Student: The target is the iron-sulfur cluster assembly protein CyaY: MSLSEARFHDLVDATQQALEDLFDESGLDLDMENSAGVLTVKFEGGAQLIFSRQEPLRQLWLADRSGGFHFDYDEDSGKWVCEKSEELLGEMLERIVWERAGEKLDFDEI

The starting binder is: MSLEEIRKARKRIEERGEGAVALSYAVEKALEAYMRTGDEELREELLRLIKLLRRVPRYYRRMIVAFIAVMEAESGGEIAEIAEEEARQ

Co-folded model of the target and the binder:
């Protein structure tokens, strides 16, 4: 258990805010809502992404129609890393957003 | 997760009171398996898991319902509607 509860929440909050800013600046036609720590991003055409948190596991969870993905925060790199695939959150989002919205966005800062 | 593993997870939640993390994971895996295979036994297990939403805090109910809605975004949303109703209990 490497993260405190408070730091975990700070990291998820910062990540969700960075995602909101990135999507707001993207020019994509989308709706966003962040309610009670669950960020929903809905694209034109109906595809949705959900960013939530599993506090007891210290994980950020992403839901996409392809499935659920669970990320651990790597303090050394400052990146969220998928527990199963070891893919970075930003790498996965670049692929998913390309597939769902047809736009190539830069998630390198996420 | 196989159907048998999902049934075991459901029973642990029902009988041992395993909490919201276990339920959210079990719903995730059951729904993924159902969407991939169309197996009616998986659908039945998923609906049994959804009845357990009343046992977890509202945050997890919202999270689980949102996950189901995402997975059903290009279908009729039948399971998401059932889950929304259960979450209100």
């Amino acid at each position: 258990m490497s993260l405190s509860e408070a730091r975990f929440h700070d990291l998820v909050d910062a990540t969700q805010q960075a995602l909101e800013d990135l999507f707001d600046e993207s020019g994509l036609d989308l709706d966003m809502e962040n309610s009670a720590g669950v960020l929903t991003v809905k694209f034109e055409g109906g595809a949705q992404l959900i960013f939530s948190r599993q506090e007891p596991l210290r994980q950020l969870w992403l839901a996409d129609r392809s499935g659920g993905f669970h990320f651990d925060y790597d303090e050394d790199s400052g990146k969220w890393v998928c527990e199963k695939s070891e893919e970075l959150l930003g790498e996965m989002l670049e692929r998913i957003v390309w597939e769902r919205a047809g736009e190539k966005l830069d998630f390198d800062e996420i | 997760m196989s159907l048998e593993e999902i049934r075991k997870a459901r029973k642990r939640i029902e009988e041992r009171g395993e909490g919201a993390v276990a339920l959210s994971y079990a719903v995730e895996k059951a729904l993924e398996a159902y969407m991939r295979t169309g197996d009616e036994e998986l659908r039945e297990e998923l609906l049994r898991l959804i009845k357990l939403l009343r046992r977890v805090p509202r945050y997890y109910r919202r999270m689980i319902v949102a996950f189901i809605a995402v997975m059903e975004a290009e279908s009729g949303g039948e399971i998401a509607e059932i889950a929304e109703e259960e979450a209100r209990q």

Tutor: All structures and binding outcomes here are predictions, with no measurements behind them.

Student: Does predicted binding get worse or better with the binder mutations R62E and V70A?

Tutor: Better, most likely. The binder's Arg62 hydrogen-bonds to target Ser35, whereas Glu62 has no lasting partner. Val70 rests on the target's Ile50, Ala63 and Asp64, and the smaller Ala70 on Gln48 and Ala63. A few contacts elsewhere drop out, but binder Phe67 gains target Ile50, Trp61 and Leu62. Less bulk may let the helix settle against the target's strands, though neither mutation is tested alone. This variant becomes the incumbent, the design that further mutations build on.

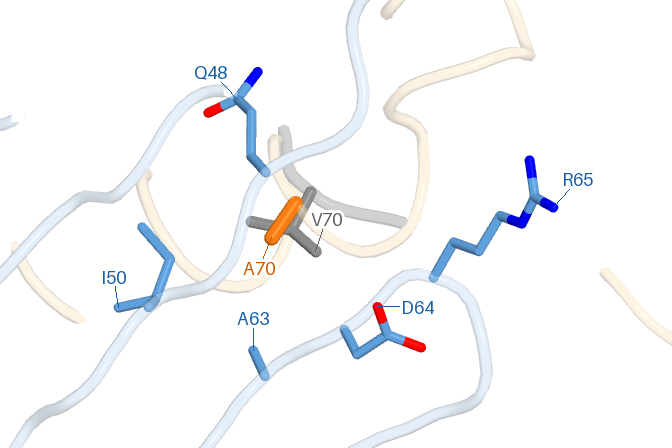
V70A near target Gln48, Ile50 and Ala63, with the old side chain gray, the new one orange and target residues blue. Each close-up shows one of several predicted models, with close polar atoms joined by dashes; the description keeps to bonds found in a majority of the models.

Student: Is E32P with Y60F favourable or unfavourable for binding?

Tutor: Strongly unfavourable in the prediction, with no reliable placement of the binder. Its Glu32 lies against target Gly67 and hydrogen-bonds to the Gly68 backbone, while its Tyr60 only grazes target Gln54 and Pro56. Proline has no side-chain group for that bond and tends to disrupt helices, making it a plausible cause.

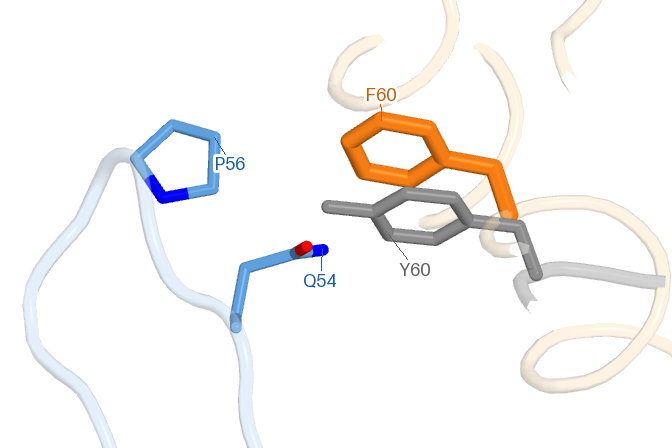
Y60F beside target Gln54 and Pro56.

Student: Do Y25Q and A73I leave binding unchanged?

Tutor: No, predicted binding goes down. The binder's Tyr25 covers target Trp61 and His70, but Gln25 keeps only Trp61. In a binder loop, Ile73 makes fuller contact than alanine, reaching target Gly46, Ala47 and Arg65. Losing the aromatic ring may outweigh that extra packing.

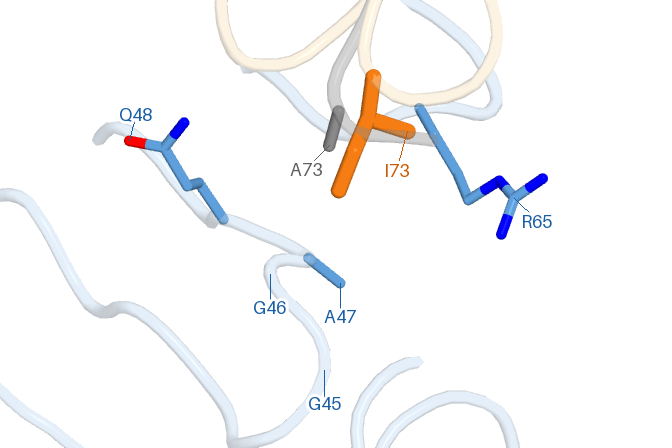
A73I near target Gly46, Ala47 and Arg65.

Student: Is the variant with E28R and A69E expected to gain or lose affinity?

Tutor: It is expected to lose a great deal, and its bound position is uncertain. The binder's Glu28 sits against target Gly68 and His70, hydrogen-bonding to the histidine. Arginine reverses the charge and cannot accept such a bond. Glu69 also adds bulk and charge near target Gln48, so either mutation could contribute.

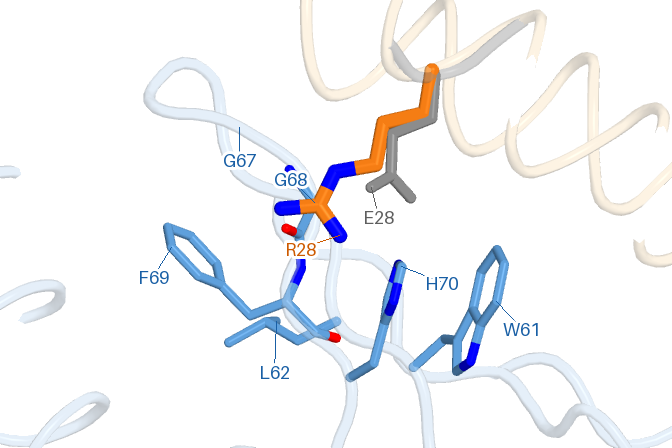
E28R overlaid on the incumbent's pose, near target Gly68 and His70.

Student: Does modelled binding get worse or better with Y25W and E28N?

Tutor: Much worse, most likely, with no dependable complex. The binder's Tyr25 and Glu28 both touch target His70. Tryptophan needs more room and asparagine has less reach, so together they may spoil the fit around that histidine.

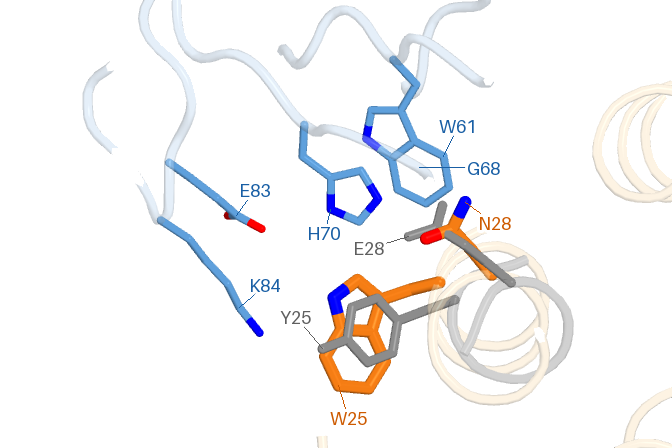
Y25W and E28N near target Trp61, Gly68 and His70.

Student: Are E28Q and A70N favourable or unfavourable?

Tutor: They are predicted to be very unfavourable, leaving the docking unresolved. Gln28 removes the binder's charge beside target His70. Asn70 puts a larger, polar group where alanine fits against target Gln48 and Ala63, and burying an amide without partners would be costly.

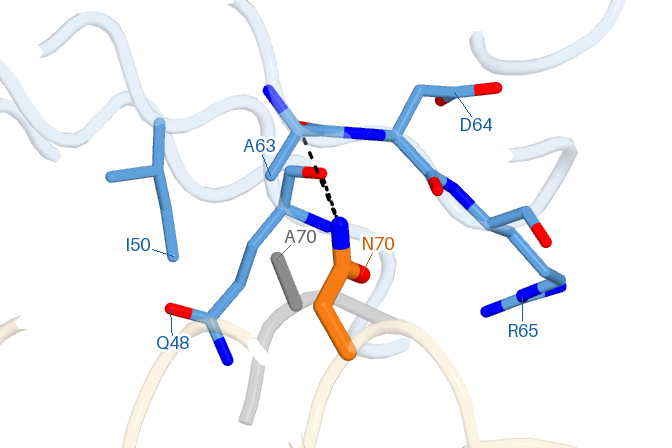
A70N among target Gln48, Ile50 and Ala63.

Student: Is binding unchanged by Y59L and A73V?

Tutor: No, computed binding falls sharply. The binder's Tyr59 leans on target Val38 and hydrogen-bonds to the Arg53 backbone, whereas Leu59 merely brushes target Ala36. Binder Met63 also loses target Ser52. Val73 picks up target Ala47 and Arg65, apparently too little to replace tyrosine's ring and hydroxyl.

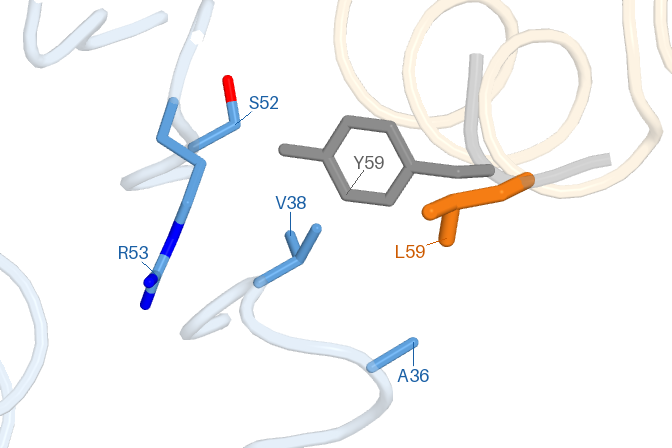
Y59L near target Ala36, Val38 and Arg53.

Student: Would E28Q with E74K be expected to gain or lose affinity?

Tutor: It is predicted to lose substantially. The binder's Gln28 still hydrogen-bonds to target His70 and adds a bond to the Gly68 backbone, although binder Glu32 slips off target Gly67. Glu74 forms a salt bridge with target Arg65, while Lys74 finds no stable contact. That charge reversal is a reasonable suspect, but neutralising position 28 may matter too.

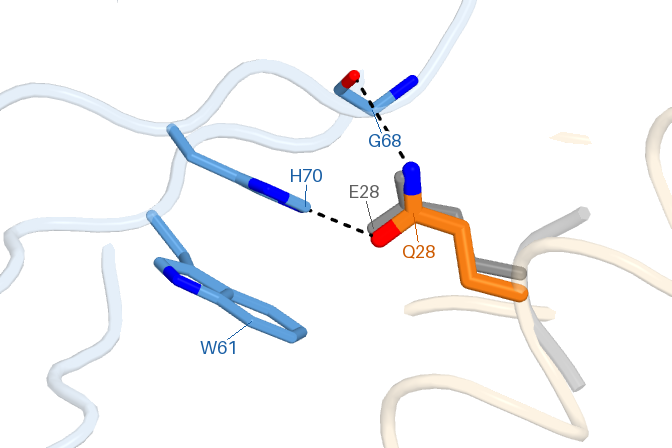
E28Q beside target Trp61, Gly68 and His70.

Student: Do F67L and M71Y make predicted binding worse or better?

Tutor: Far worse, most likely. The binder's Phe67 spans target Ile50, Trp61, Leu62 and Ala63, but Leu67 hardly reaches Ala63. Tyr71 keeps methionine's contact with target Gly67 and adds a hydrogen bond to the Gly68 backbone. Nearby, binder Ala70 trades target Gln48 for Ile50, and binder Met63 leaves target Ser52. The pair may seat this helix less well.

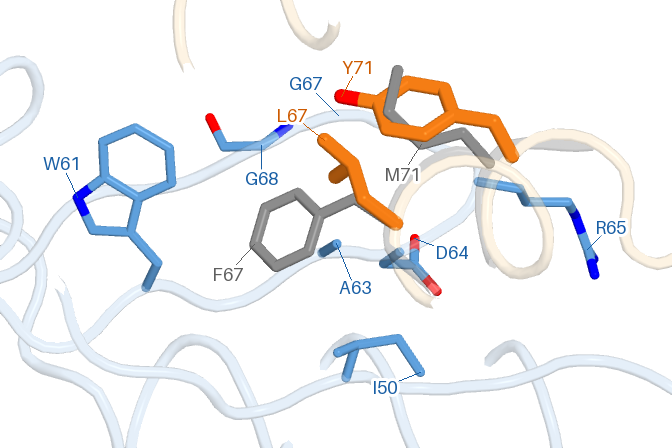
M71Y and F67L near target Trp61, Ala63, Gly67 and Gly68.

Student: Is F67L with A73H favourable or unfavourable?

Tutor: Favourable, by prediction, and this becomes the incumbent. Of phenylalanine's partners, the binder's Leu67 retains target Trp61, while His73 rests against target Arg65, where alanine only skimmed the nearby surface. Binder Val21 regains target Gln54, binder Tyr60 hydrogen-bonds to that glutamine, and binder Ala70 meets target Ile50. Since F67L also appears in the previous trial, its accompanying mutation evidently matters, and leucine alone cannot be credited.

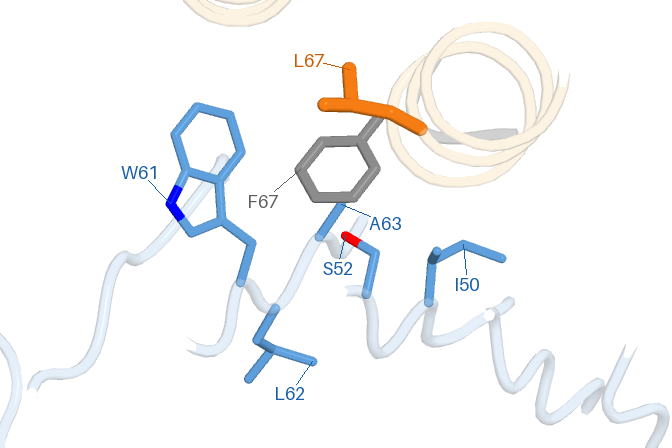
F67L among target Ile50, Trp61 and Ala63.

Student: Do E28Y and A70Y leave binding as it is?

Tutor: No, modelled binding drops steeply, and no trustworthy arrangement emerges. The incumbent's Ala70 nestles among target Gln48, Ile50 and Ala63, close enough for a backbone-to-backbone hydrogen bond with Arg65. Tyrosine probably cannot fit there, and E28Y also removes the carboxylate facing target His70.

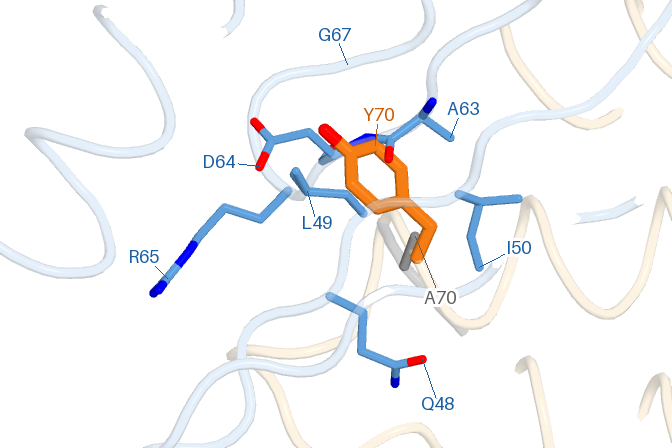
A70Y overlaid on the incumbent's pose, near target Gln48, Ile50 and Ala63.

Student: Should I expect K29R and A70I to gain or lose affinity?

Tutor: Expect a large loss, with the binder's placement in doubt. Its Lys29 scarcely meets target Gly68, and arginine preserves the charge. Suspicion therefore falls on Ile70, whose branched side chain may push the helix away from target Ile50 and Ala63.

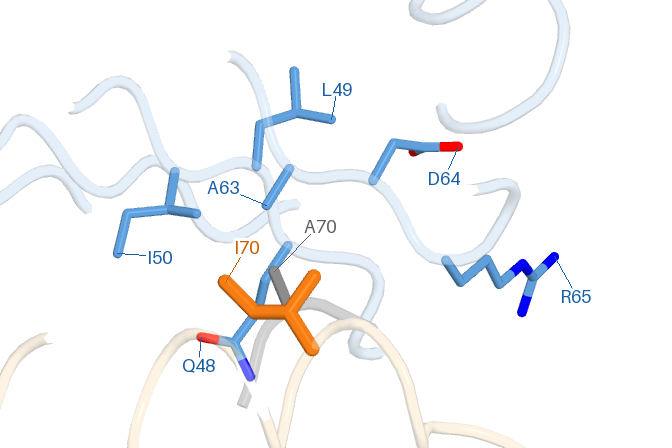
A70I beside target Gln48, Ile50 and Ala63.

Student: Is computed binding worse or better with Y25R and Y59H?

Tutor: Much worse, most likely, and no clear binding mode remains. Arginine replaces the binder's ring on target Trp61 and His70 with a flexible, charged chain. Histidine is shorter than Tyr59 and may miss the target's Arg53 backbone. Both contacting helices change, so the effects cannot be separated.

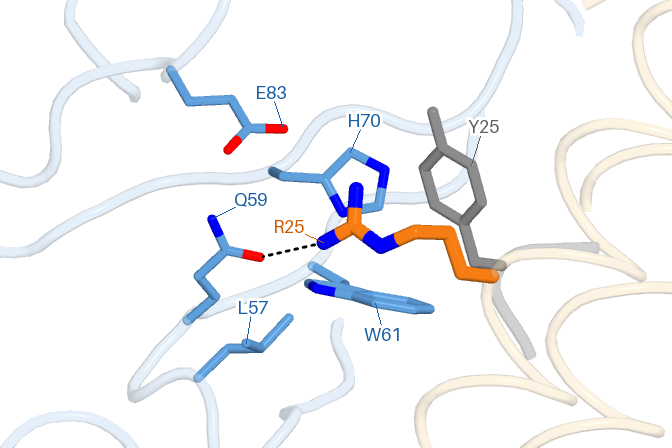
Y25R near target Trp61 and His70.

Student: Would you call E28K with M63Q favourable or unfavourable?

Tutor: Highly unfavourable, as computed, without a credible docked structure. Lysine cannot accept a hydrogen bond from target His70 as the binder's Glu28 can. Binder Met63 only lightly touches the target around Val38, Ser52 and Trp61, but polar glutamine may suit that partly hydrophobic patch poorly.

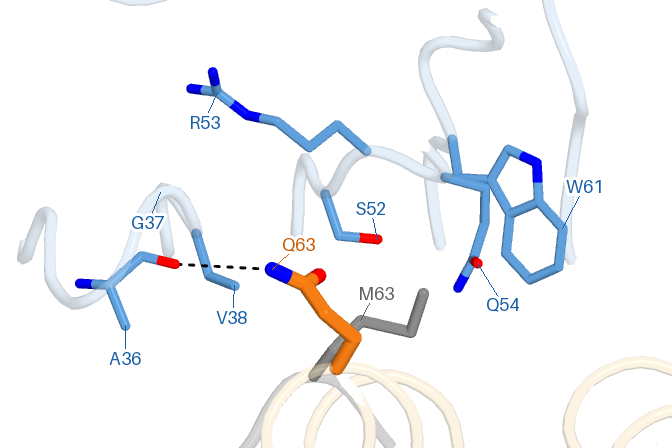
M63Q near target Val38, Ser52 and Trp61.

Student: Does binding stay the same with A66E and H73A?

Tutor: No, it is predicted to fall a long way, and the new contacts are uncertain. The binder's Ala66 sits on target Ile50, so glutamate would press a charge against a hydrophobic side chain. H73A removes the ring touching target Arg65, but earlier incumbents dock with alanine there, which points more toward A66E.

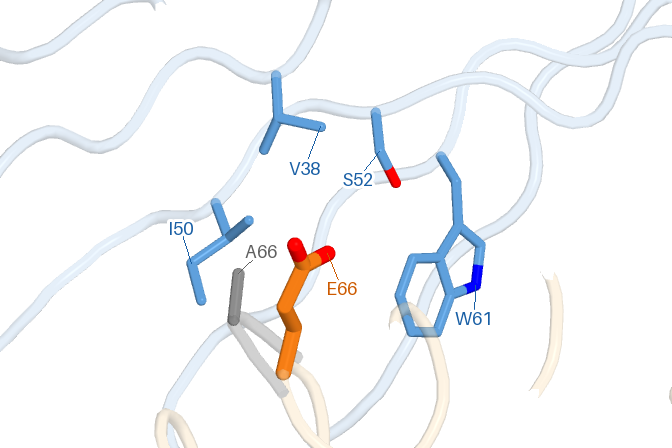
A66E near target Val38, Ile50 and Trp61.

Student: Is the variant with S24M and M71W predicted to gain or lose affinity?

Tutor: It is predicted to lose heavily, with no settled pose. The binder's small Ser24 hydrogen-bonds to target Gln54 and tucks against Trp61, and methionine trades its hydroxyl for bulk. Tryptophan may likewise crowd the place where binder Met71 lies on target Ala63 and Gly67.

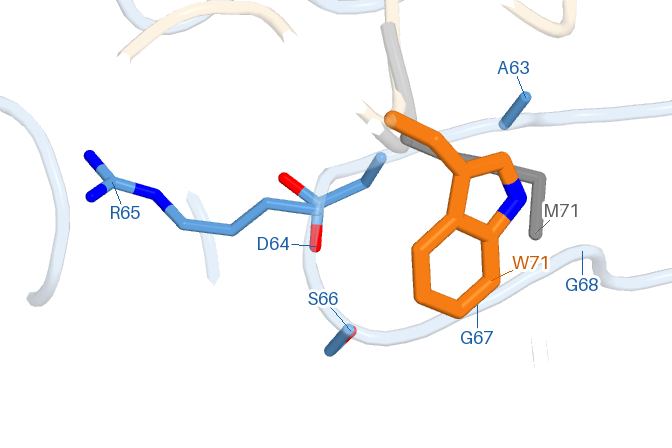
M71W overlaid on the incumbent's pose, near target Ala63 and Gly67.

Student: On this incumbent, do E28Q and E74K make modelled binding worse or better?

Tutor: Far worse again, most likely, this time without a reliable complex. Here the binder's Glu74 only grazes target Gly45, so a broken salt bridge cannot readily explain both results. The charge of binder Glu28 beside target His70 may matter, or Lys74 may be unwelcome near target Arg65.

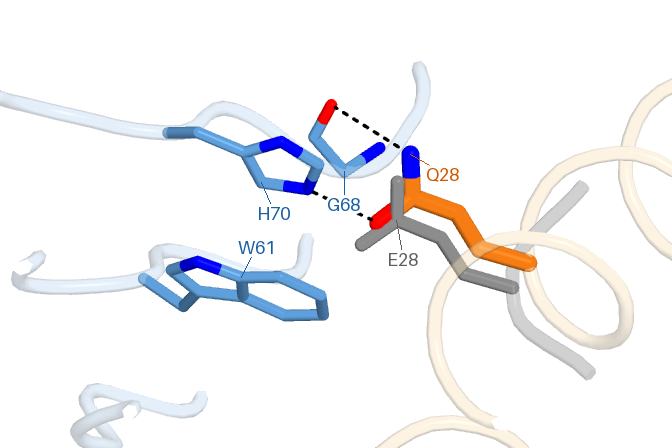
E28Q near target Trp61, Gly68 and His70.

Student: Are E62F and A70Q favourable or unfavourable?

Tutor: Markedly unfavourable in the prediction, which cannot place the binder with confidence. Its Glu62 has only glancing contact with target Ser35 and Ala36, so phenylalanine might remain exposed. Gln70 probably overfills the space by target Ile50 and Ala63, consistent with the other larger residues tried there.

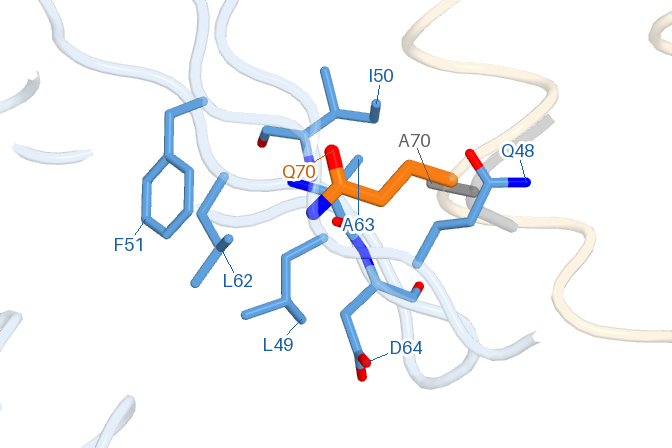
A70Q overlaid on the incumbent's pose, near target Gln48, Ile50 and Ala63.

Student: Do E32M and Y60D leave binding unchanged?

Tutor: No, expected binding goes far down, and the interface is poorly defined. Methionine cannot reproduce the hydrogen bond from binder Glu32 to the target's Gly68 backbone, and aspartate is probably too short to replace binder Tyr60 at target Gln54. Either loss could be responsible.

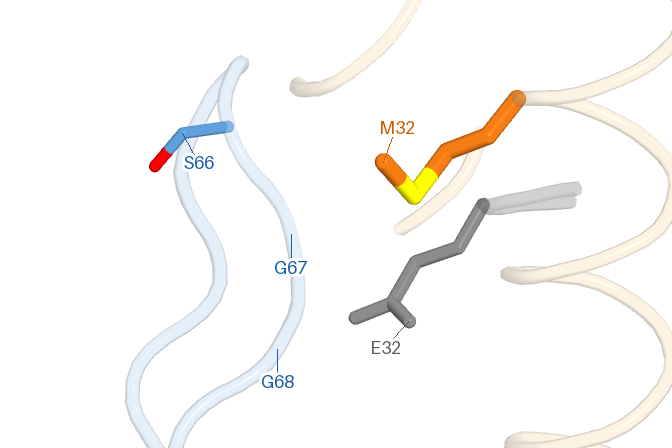
E32M beside target Ser66, Gly67 and Gly68.

Student: Which design is best overall?

Tutor: The incumbent carrying R62E, F67L, V70A and A73H. It is predicted to bind far better than the start, with a confidently modelled interface. Its sequence is: MSLEEIRKARKRIEERGEGAVALSYAVEKALEAYMRTGDEELREELLRLIKLLRRVPRYYREMIVALIAAMEHESGGEIAEIAEEEARQ

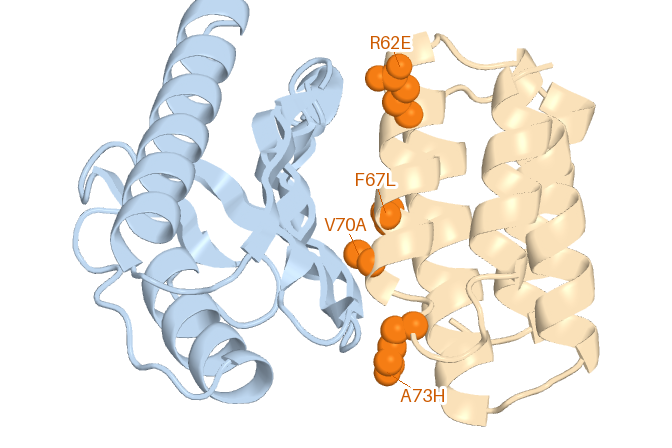
The whole final complex, with the target pale blue, the binder pale orange and the side chains that differ from the start as orange spheres.

Student: What does this target want from a binder?

Tutor: The predictions favour two helices lying close against its strands. On one, binder Val21 supplies a small hydrophobic contact with target Gln54, Pro56 and Leu57, Ser24 a compact hydrogen-bonding group for target Gln54, and Tyr25 an aromatic ring over target Trp61 and His70. The binder's Glu28 and Glu32 offer carboxylates to target His70 and the Gly68 backbone.

On the other helix, they favour tyrosines at binder positions 59 and 60, reaching the target's Arg53 backbone and Gln54, and alanines at 66 and 70, where the helix passes target Ile50. Binder Leu67 provides hydrophobic packing on target Trp61, flexible Met71 fits over target Ala63 and Gly67, and His73 in the following loop meets target Arg65.

They disfavour enlarging binder positions 24, 66, 70 or 71, replacing Glu28 or Glu32, and giving up the interface tyrosines. Because the mutations come in pairs, each single-position preference is an inference, with the most consistent support for a small residue at 70 and glutamate at 28.